The target was an ankyrin repeat protein from Rhizophagus, possibly a single domain of it.

Target sequence: MSSLTKYVRKGDLSSLRNYLTTIPIEEARKIINTPDIHGDTLIHFAARSHKKNILSFLIEDMGGNAMAVNIHGNFTL

Starting antibody Fv, numbered sequentially along each chain: VH: EVQLVESGGGLVQPGGSLRLSCAASGFTISSYAMHWVRQAPGKGLEWVASINVSVGSTYYADSVKGRFTISADTSKNTAYLQMNSLRAEDTAVYYCARELRDGGGYFTGAFDYWGQGTLVTVSS VL: DIQMTQSPSSLSASVGDRVTITCRASQDTISLKAWYQQKPGKAPKLLIYSTRFLQSGVPSRFSGSRSGTDFTLTISSLQPEDFATYYCQQLDLYTMIWTFGQGTKVEIK

This is the structural model for those sequences.
Amino acid sequence: MSSLTKYVRKGDLSSLRNYLTTIPIEEARKIINTPDIHGDTLIHFAARSHKKNILSFLIEDMGGNAMAVNIHGNFTL
Amino acid sequence: EVQLVESGGGLVQPGGSLRLSCAASGFTISSYAMHWVRQAPGKGLEWVASINVSVGSTYYADSVKGRFTISADTSKNTAYLQMNSLRAEDTAVYYCARELRDGGGYFTGAFDYWGQGTLVTVSS
Amino acid sequence: DIQMTQSPSSLSASVGDRVTITCRASQDTISLKAWYQQKPGKAPKLLIYSTRFLQSGVPSRFSGSRSGTDFTLTISSLQPEDFATYYCQQLDLYTMIWTFGQGTKVEIK
């Protein structure tokens, strides 16, 4: 988990993609959507770091929860 | 068994009004988003309106904004589409649909159960 | 105002053929993507959600993928029950607008 957070913060899509695509897709989706102890998912980190390419990968390719970053019912990046 | 049953379609003159109902069974709409999608005869699918019933958010296609209102009555487990100022181009089969929630309980933007549709004909 | 353009609009194929249907969005956005099958006189049936996830009960010969603004539905080996019209769908997460492609009719050769 901490390694994946580092990839997101650094904008290292290649390492993130390599890790998440070599495990079963349902397991990867669970990792992406599971909050840490502070309530933050990988999508929260990607949005706060303004990493659009990583957001796109996590949401559009890996089934990440798009609503994680919009607590008012609208998706706004 | 999840089922959606639309009703309220019919023949109406331009400028008229209709209210469509979507009675749901096998699940509780208060935990879901509900949608209306229409299909003109011989044509493709067109999204019309959506309601996230749990929070009350509503969304409309530009072609129907200001004329159509989507709503839900959780006590009747029913979604509605109030259609006012009807036009000939509103002629279509109207489907209601439920939004799929994935294995983690998240909304997907995709529609997993559909009704059989109700026909609305807007003609002089 | 995102347009979804499906290609081809129709195709003829034989049982056992590999079939690929493509949708292109007119603008690059972050979106949720789905594919539907519709047979005459029936409501659409969900095949694929979130680009590549197979809906429960859908055969594994169906798959979805994305490359940029293009996303595809593939049927690896066409079966007799697969002759239908297919629609792509997108939810644009910035606007909360759902858009369907115009449909692709798959006919028996």

All structures and binding effects described here were computed, and none was measured in an experiment.

## Candidate 1

With heavy-chain Tyr59His and Tyr106Leu and light-chain Tyr94Leu, this candidate came out far behind the starting sequence in the prediction. Tyr59 had hydrogen-bonded to target Asn74 and the Gly73 backbone, Tyr106 had rested against target Asn33 and Asn65, and Tyr94 against target Leu77. The mutant could not be placed reliably, and no single mutation could be blamed.

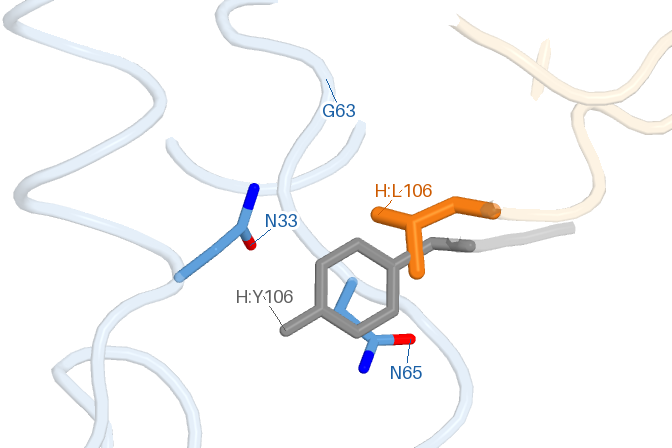
Heavy-chain Tyr106Leu beside target Asn33, Gly63 and Asn65, with the old side chain gray, the new one orange and target residues blue. Here and below, any dashes link polar atoms that lie close in one sampled model; the text counts only contacts that most of the models share.

## Candidate 2

Heavy-chain Tyr106Ile, in CDR-H3, was predicted to bind better and became the parent sequence. Isoleucine kept the contacts with target Asn33 and Asn65, while heavy-chain Phe107 gained a backbone hydrogen bond to Asn65 and packing against target Met67. The smaller, branched side chain may have let its neighbour settle closer.

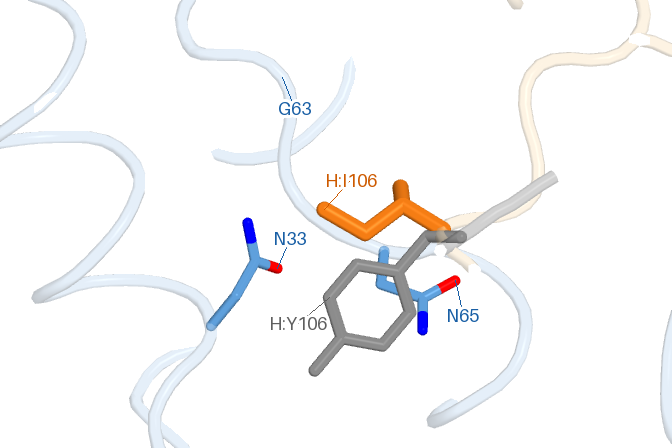
Heavy-chain Tyr106Ile with target Asn33, Gly63 and Asn65.

## Candidate 3

Heavy-chain Ile106Leu together with light-chain Tyr94Asp ranked far worse than the parent sequence. Ile106 had lain against target Asn33 and Asn65, whereas Tyr94 by then only grazed target Lys52. No dependable complex emerged to show whether the altered branching or the added charge was responsible.

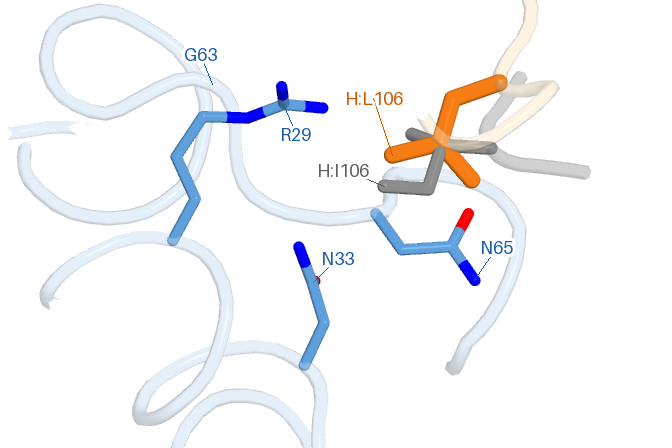
Heavy-chain Ile106Leu with target Arg29, Asn33, Gly63 and Asn65.

## Candidate 4

Light-chain Ile30Gly scored far below the parent sequence. This CDR-L1 isoleucine had covered target Lys52, Leu55, Ser56, Ile59 and Glu60 along a helix, and with glycine the binding geometry became uncertain. Removing the side chain probably cost a hydrophobic anchor and may also have loosened the loop.

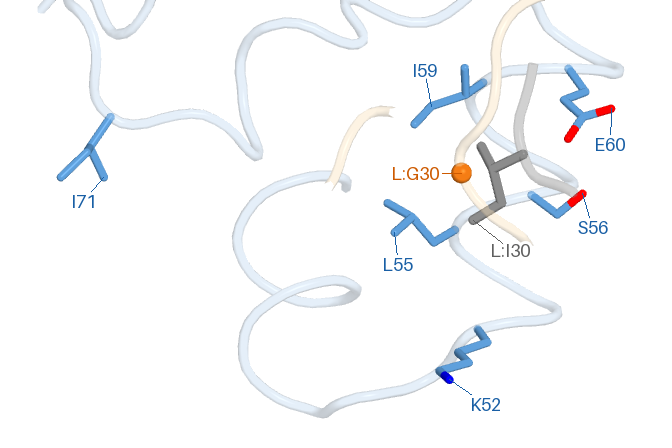
Light-chain Ile30Gly with target Lys52, Leu55, Ser56, Ile59 and Glu60.

## Candidate 5

The light-chain pair Phe53Trp and Trp98Leu was predicted to bind worse. In CDR-L2, Phe53 had touched target Ile25, Arg29, Met62 and Gly63; tryptophan retained only Ile25 and Met62, and light-chain Arg52 lost its contact with Ile25. The larger ring perhaps fitted poorly. Position 98 made no consistent target contact with either residue, but an indirect effect remained possible.

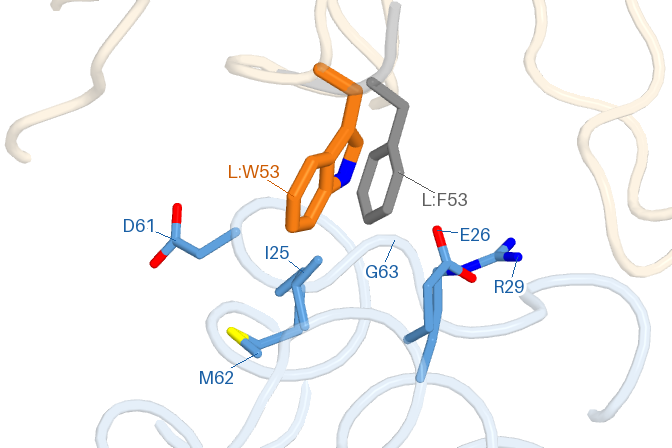
Light-chain Phe53Trp with target Ile25, Arg29, Met62 and Gly63.

## Candidate 6

Light-chain Ser50Asn and Tyr94His came out ahead in the prediction, and both were carried forward. Ser50 had brushed target Glu60, and asparagine brushed Gly63 as well. Histidine gave up the tyrosine's faint contact with target Lys52 and formed no lasting replacement. These marginal changes did not explain the gain.

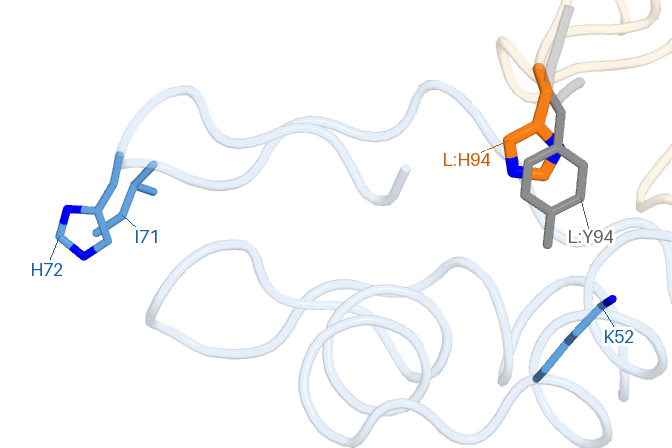
Light-chain Tyr94His with target Lys52, Ile71 and His72.

## Candidate 7

Combining heavy-chain Asp102Ala with light-chain Tyr49Glu and Leu93Val gave a candidate that ranked better and became the parent sequence. The salt bridge to target Arg29 passed from Asp102 to Glu49, a framework position where tyrosine had hardly reached the arginine. Valine kept the leucine's contact with target Leu77.

Elsewhere in the light chain, Asn50 gained a hydrogen bond to the target Ile59 backbone and Phe53 reached target Glu26, although Ser31 lost a hydrogen bond to target Glu60. A better-placed negative charge was a plausible explanation, but no mutation was tested alone.

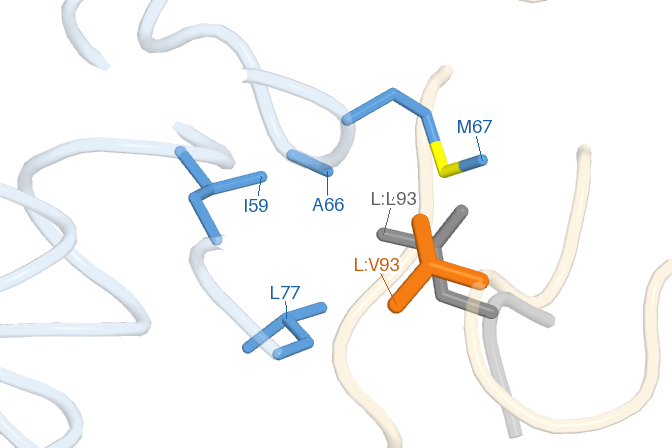
Light-chain Leu93Val with target Ile59, Ala66, Met67 and Leu77.

## Candidate 8

Light-chain Val93Trp, in CDR-L3, fell far behind in the prediction. Tryptophan exchanged the valine's contact with target Leu77 for packing against Leu55, Ile59, Ala66, Val69 and Phe75, plus a hydrogen bond to the Ala66 backbone. The broader contacts did not account for the loss, though accommodating the bulky ring may have displaced Leu77 unfavorably.

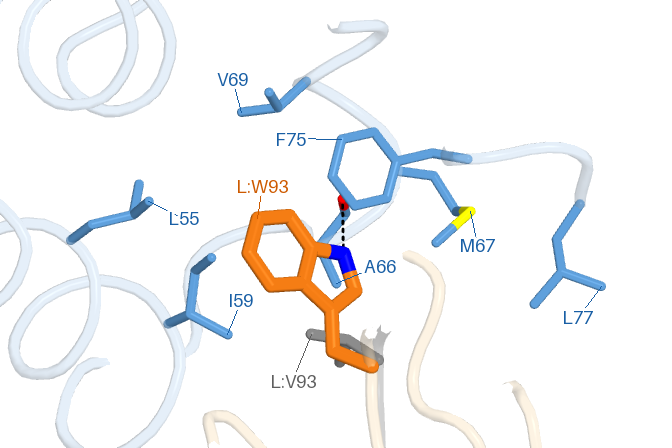
Light-chain Val93Trp with target Leu55, Ile59, Ala66, Val69, Phe75 and Leu77.

## Candidate 9

Light-chain Val93Ala ranked far worse than the parent sequence. Alanine lost target Leu77 and instead hydrogen-bonded through its backbone to target Asn70. Light-chain Ile30 and Leu32 picked up target Phe75 and Ala66, respectively, but heavy-chain Phe107 lost its backbone bond to target Asn65. Taken with the tryptophan result, this suggested that position 93 needed a medium-sized hydrophobic side chain.

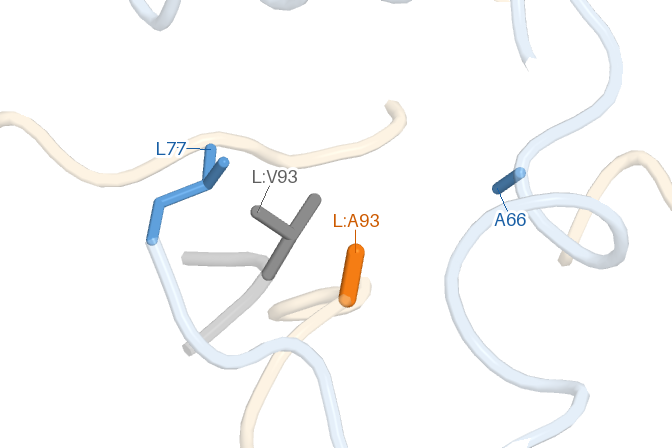
Light-chain Val93Ala with target Ala66 and Leu77.

## Candidate 10

Light-chain Ser31Pro was predicted to bind much worse. The serine's backbone had hydrogen-bonded to target Glu60, and the mutant had no trustworthy placement on the target. Proline lacks an amide hydrogen and restricts backbone angles, so it probably removed that bond or distorted CDR-L1.

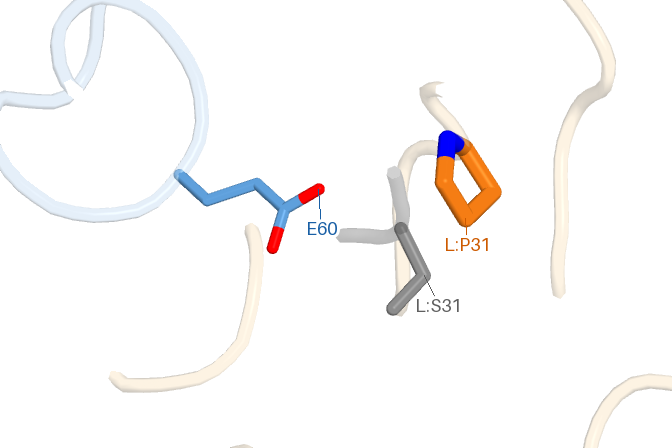
Light-chain Ser31Pro with target Glu60.

## Candidate 11

Heavy-chain Thr108Glu scored far below the parent sequence. Threonine had only skimmed target Arg29, and glutamate skimmed Arg29 and Asn65 without forming a salt bridge. Heavy-chain Ile106 lost its packing against target Arg29, Asn33 and Asn65, while heavy-chain Arg101 came close to the like-charged Arg29. The added acid appeared to rearrange CDR-H3 without securing a partner on the target.

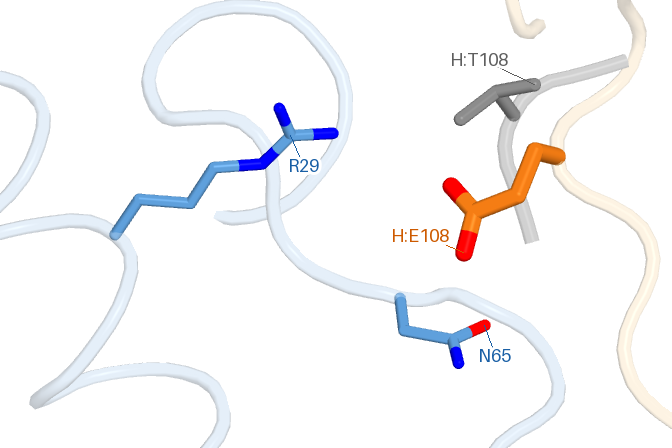
Heavy-chain Thr108Glu with target Arg29 and Asn65.

## Candidate 12

Heavy-chain Phe107Ser with light-chain Arg52Asn came out behind in the prediction. Serine preserved both the backbone bond to target Asn65 and contact with Met67. Asparagine lost the arginine's packing against target Ile25 and only just reached Asp61. Light-chain Val93 and His94 gained contact with target Phe75, but the shorter side chain at either mutated position may have buried less surface.

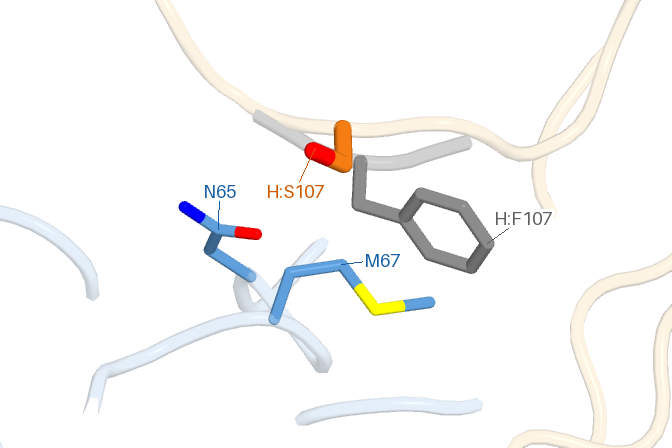
Heavy-chain Phe107Ser with target Asn65 and Met67.

## Candidate 13

Heavy-chain Phe107Tyr, joined by the light-chain reversions Glu49Tyr and Val93Leu, ranked far worse. Tyr107 kept target Met67 but lost the backbone bond to Asn65. Tyr49 offered target Arg29 a hydrogen bond in place of the salt bridge, and Leu93 met target Ala66 and Phe75 instead of Leu77.

Contacts also disappeared between heavy-chain Ile106 and target Arg29, light-chain Asn50 and target Ile59, and light-chain Phe53 and target Glu26. With heavy-chain Ala102 retained, neither position 49 nor 102 supplied an acid for Arg29, which probably contributed.

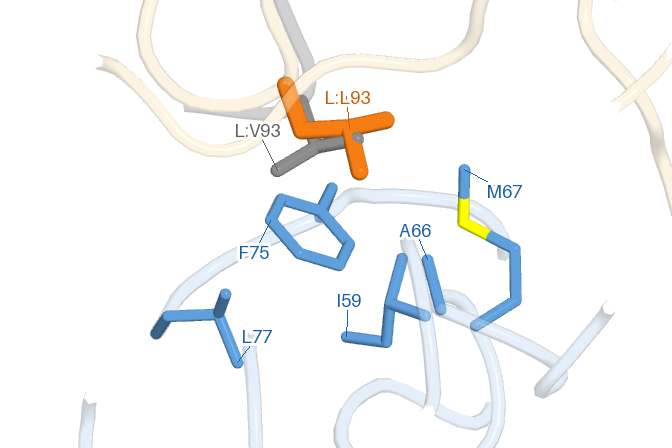
Light-chain Val93Leu with target Ala66, Phe75 and Leu77.

## Candidate 14

Light-chain Arg52Lys scored about level with the parent sequence and was not carried forward. Lysine traded the arginine's packing against target Ile25 for a hydrogen bond to the target Asp61 backbone. Either long, positively charged side chain seemed acceptable here.

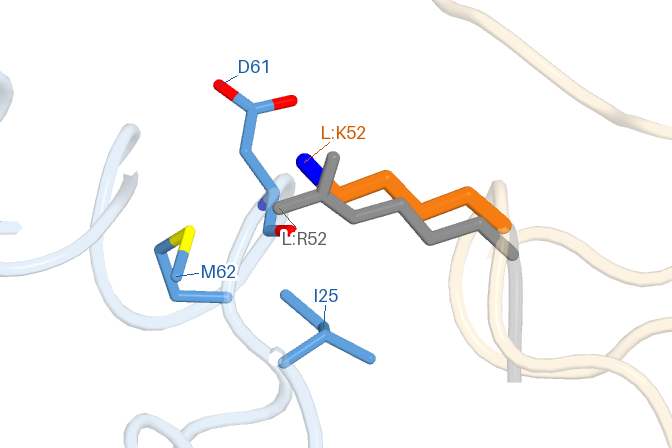
Light-chain Arg52Lys with target Ile25, Asp61 and Met62.

## Candidate 15

Heavy-chain Phe107Trp plus light-chain Phe53Pro was predicted to bind far worse. Tryptophan lay against target Asn65 and Met67 without the backbone bond, and proline kept none of Phe53's contacts with target Ile25, Glu26, Arg29, Met62 and Gly63.

The antibody shifted, breaking the salt bridges from light-chain Lys33 to target Glu60 and light-chain Glu49 to target Arg29, and separating heavy-chain Ile106 from Arg29. Light-chain Asn50 gained a hydrogen bond to the Glu60 backbone. Losing the ring at position 53 was a likely cause, though it was not isolated.

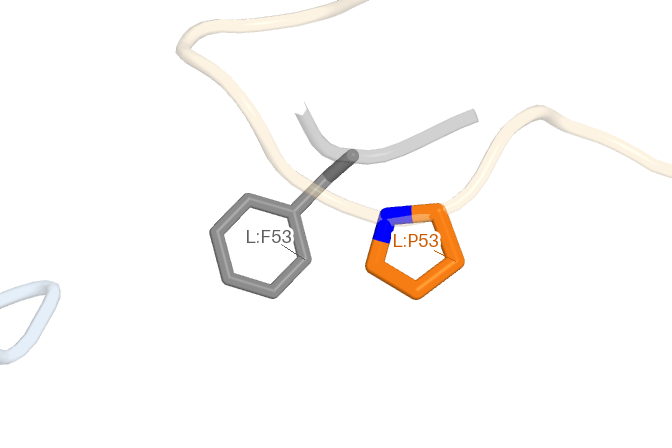
Light-chain Phe53Pro, with the old binder laid onto the new pose and no target residue near enough to draw.

## Candidate 16

Heavy-chain Ile106Leu and light-chain Ile30Pro together ranked far below the parent sequence, with no credible bound arrangement. Ile106 had contacted target Arg29, Asn33 and Asn65, and Ile30 had covered target Leu55, Ser56, Ile59 and Glu60. Proline could have disrupted that helix contact. Every candidate with Leu106 had fared badly, but each carried other mutations too.

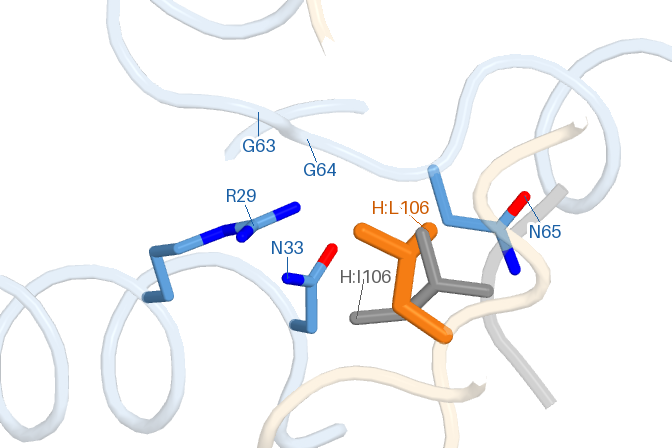
Heavy-chain Ile106Leu with target Arg29, Asn33 and Asn65.

## Overall result and target preferences

Candidate 7 was the best design, ranking far better than the start with a confidently predicted interface. It carried heavy-chain Asp102Ala and Tyr106Ile and light-chain Tyr49Glu, Ser50Asn, Leu93Val and Tyr94His.

Final sequence: VH: EVQLVESGGGLVQPGGSLRLSCAASGFTISSYAMHWVRQAPGKGLEWVASINVSVGSTYYADSVKGRFTISADTSKNTAYLQMNSLRAEDTAVYYCARELRAGGGIFTGAFDYWGQGTLVTVSS VL: DIQMTQSPSSLSASVGDRVTITCRASQDTISLKAWYQQKPGKAPKLLIENTRFLQSGVPSRFSGSRSGTDFTLTISSLQPEDFATYYCQQLDVHTMIWTFGQGTKVEIK

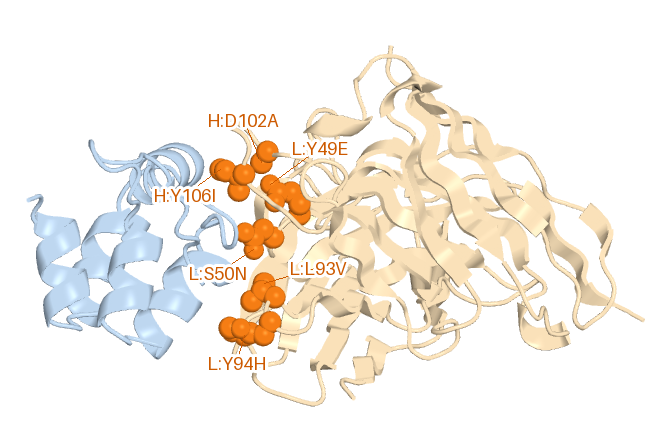
The final complex, with the target pale blue, the binder pale orange and side chains differing from the start as orange spheres.

The predictions favored well-fitted hydrophobic side chains: light-chain Ile30 on the target helix around Leu55 and Ile59, light-chain Phe53 across target Ile25, Arg29 and Met62, and light-chain Val93 beside His94 at target Leu77. In the heavy chain they favored Ile106 against target Asn33 and Asn65, with Phe107 covering Met67 and its backbone bonded to Asn65.

The favored polar contacts paired target Arg29 with an acid at light-chain 49, and target Glu60 and Asp61 with the basic light-chain Lys33 and Arg66, respectively. Light-chain Ser31, Asn50 and Thr51 added hydrogen bonds around target Ile59 and Glu60, and light-chain 52 accepted arginine or lysine.

Single mutations argued against glycine at light-chain 30, proline at 31, alanine or tryptophan at 93, and glutamate at heavy-chain 108. Leucine at heavy-chain 106 and replacements for either interface phenylalanine were disfavored only in combinations, so those warnings were less certain.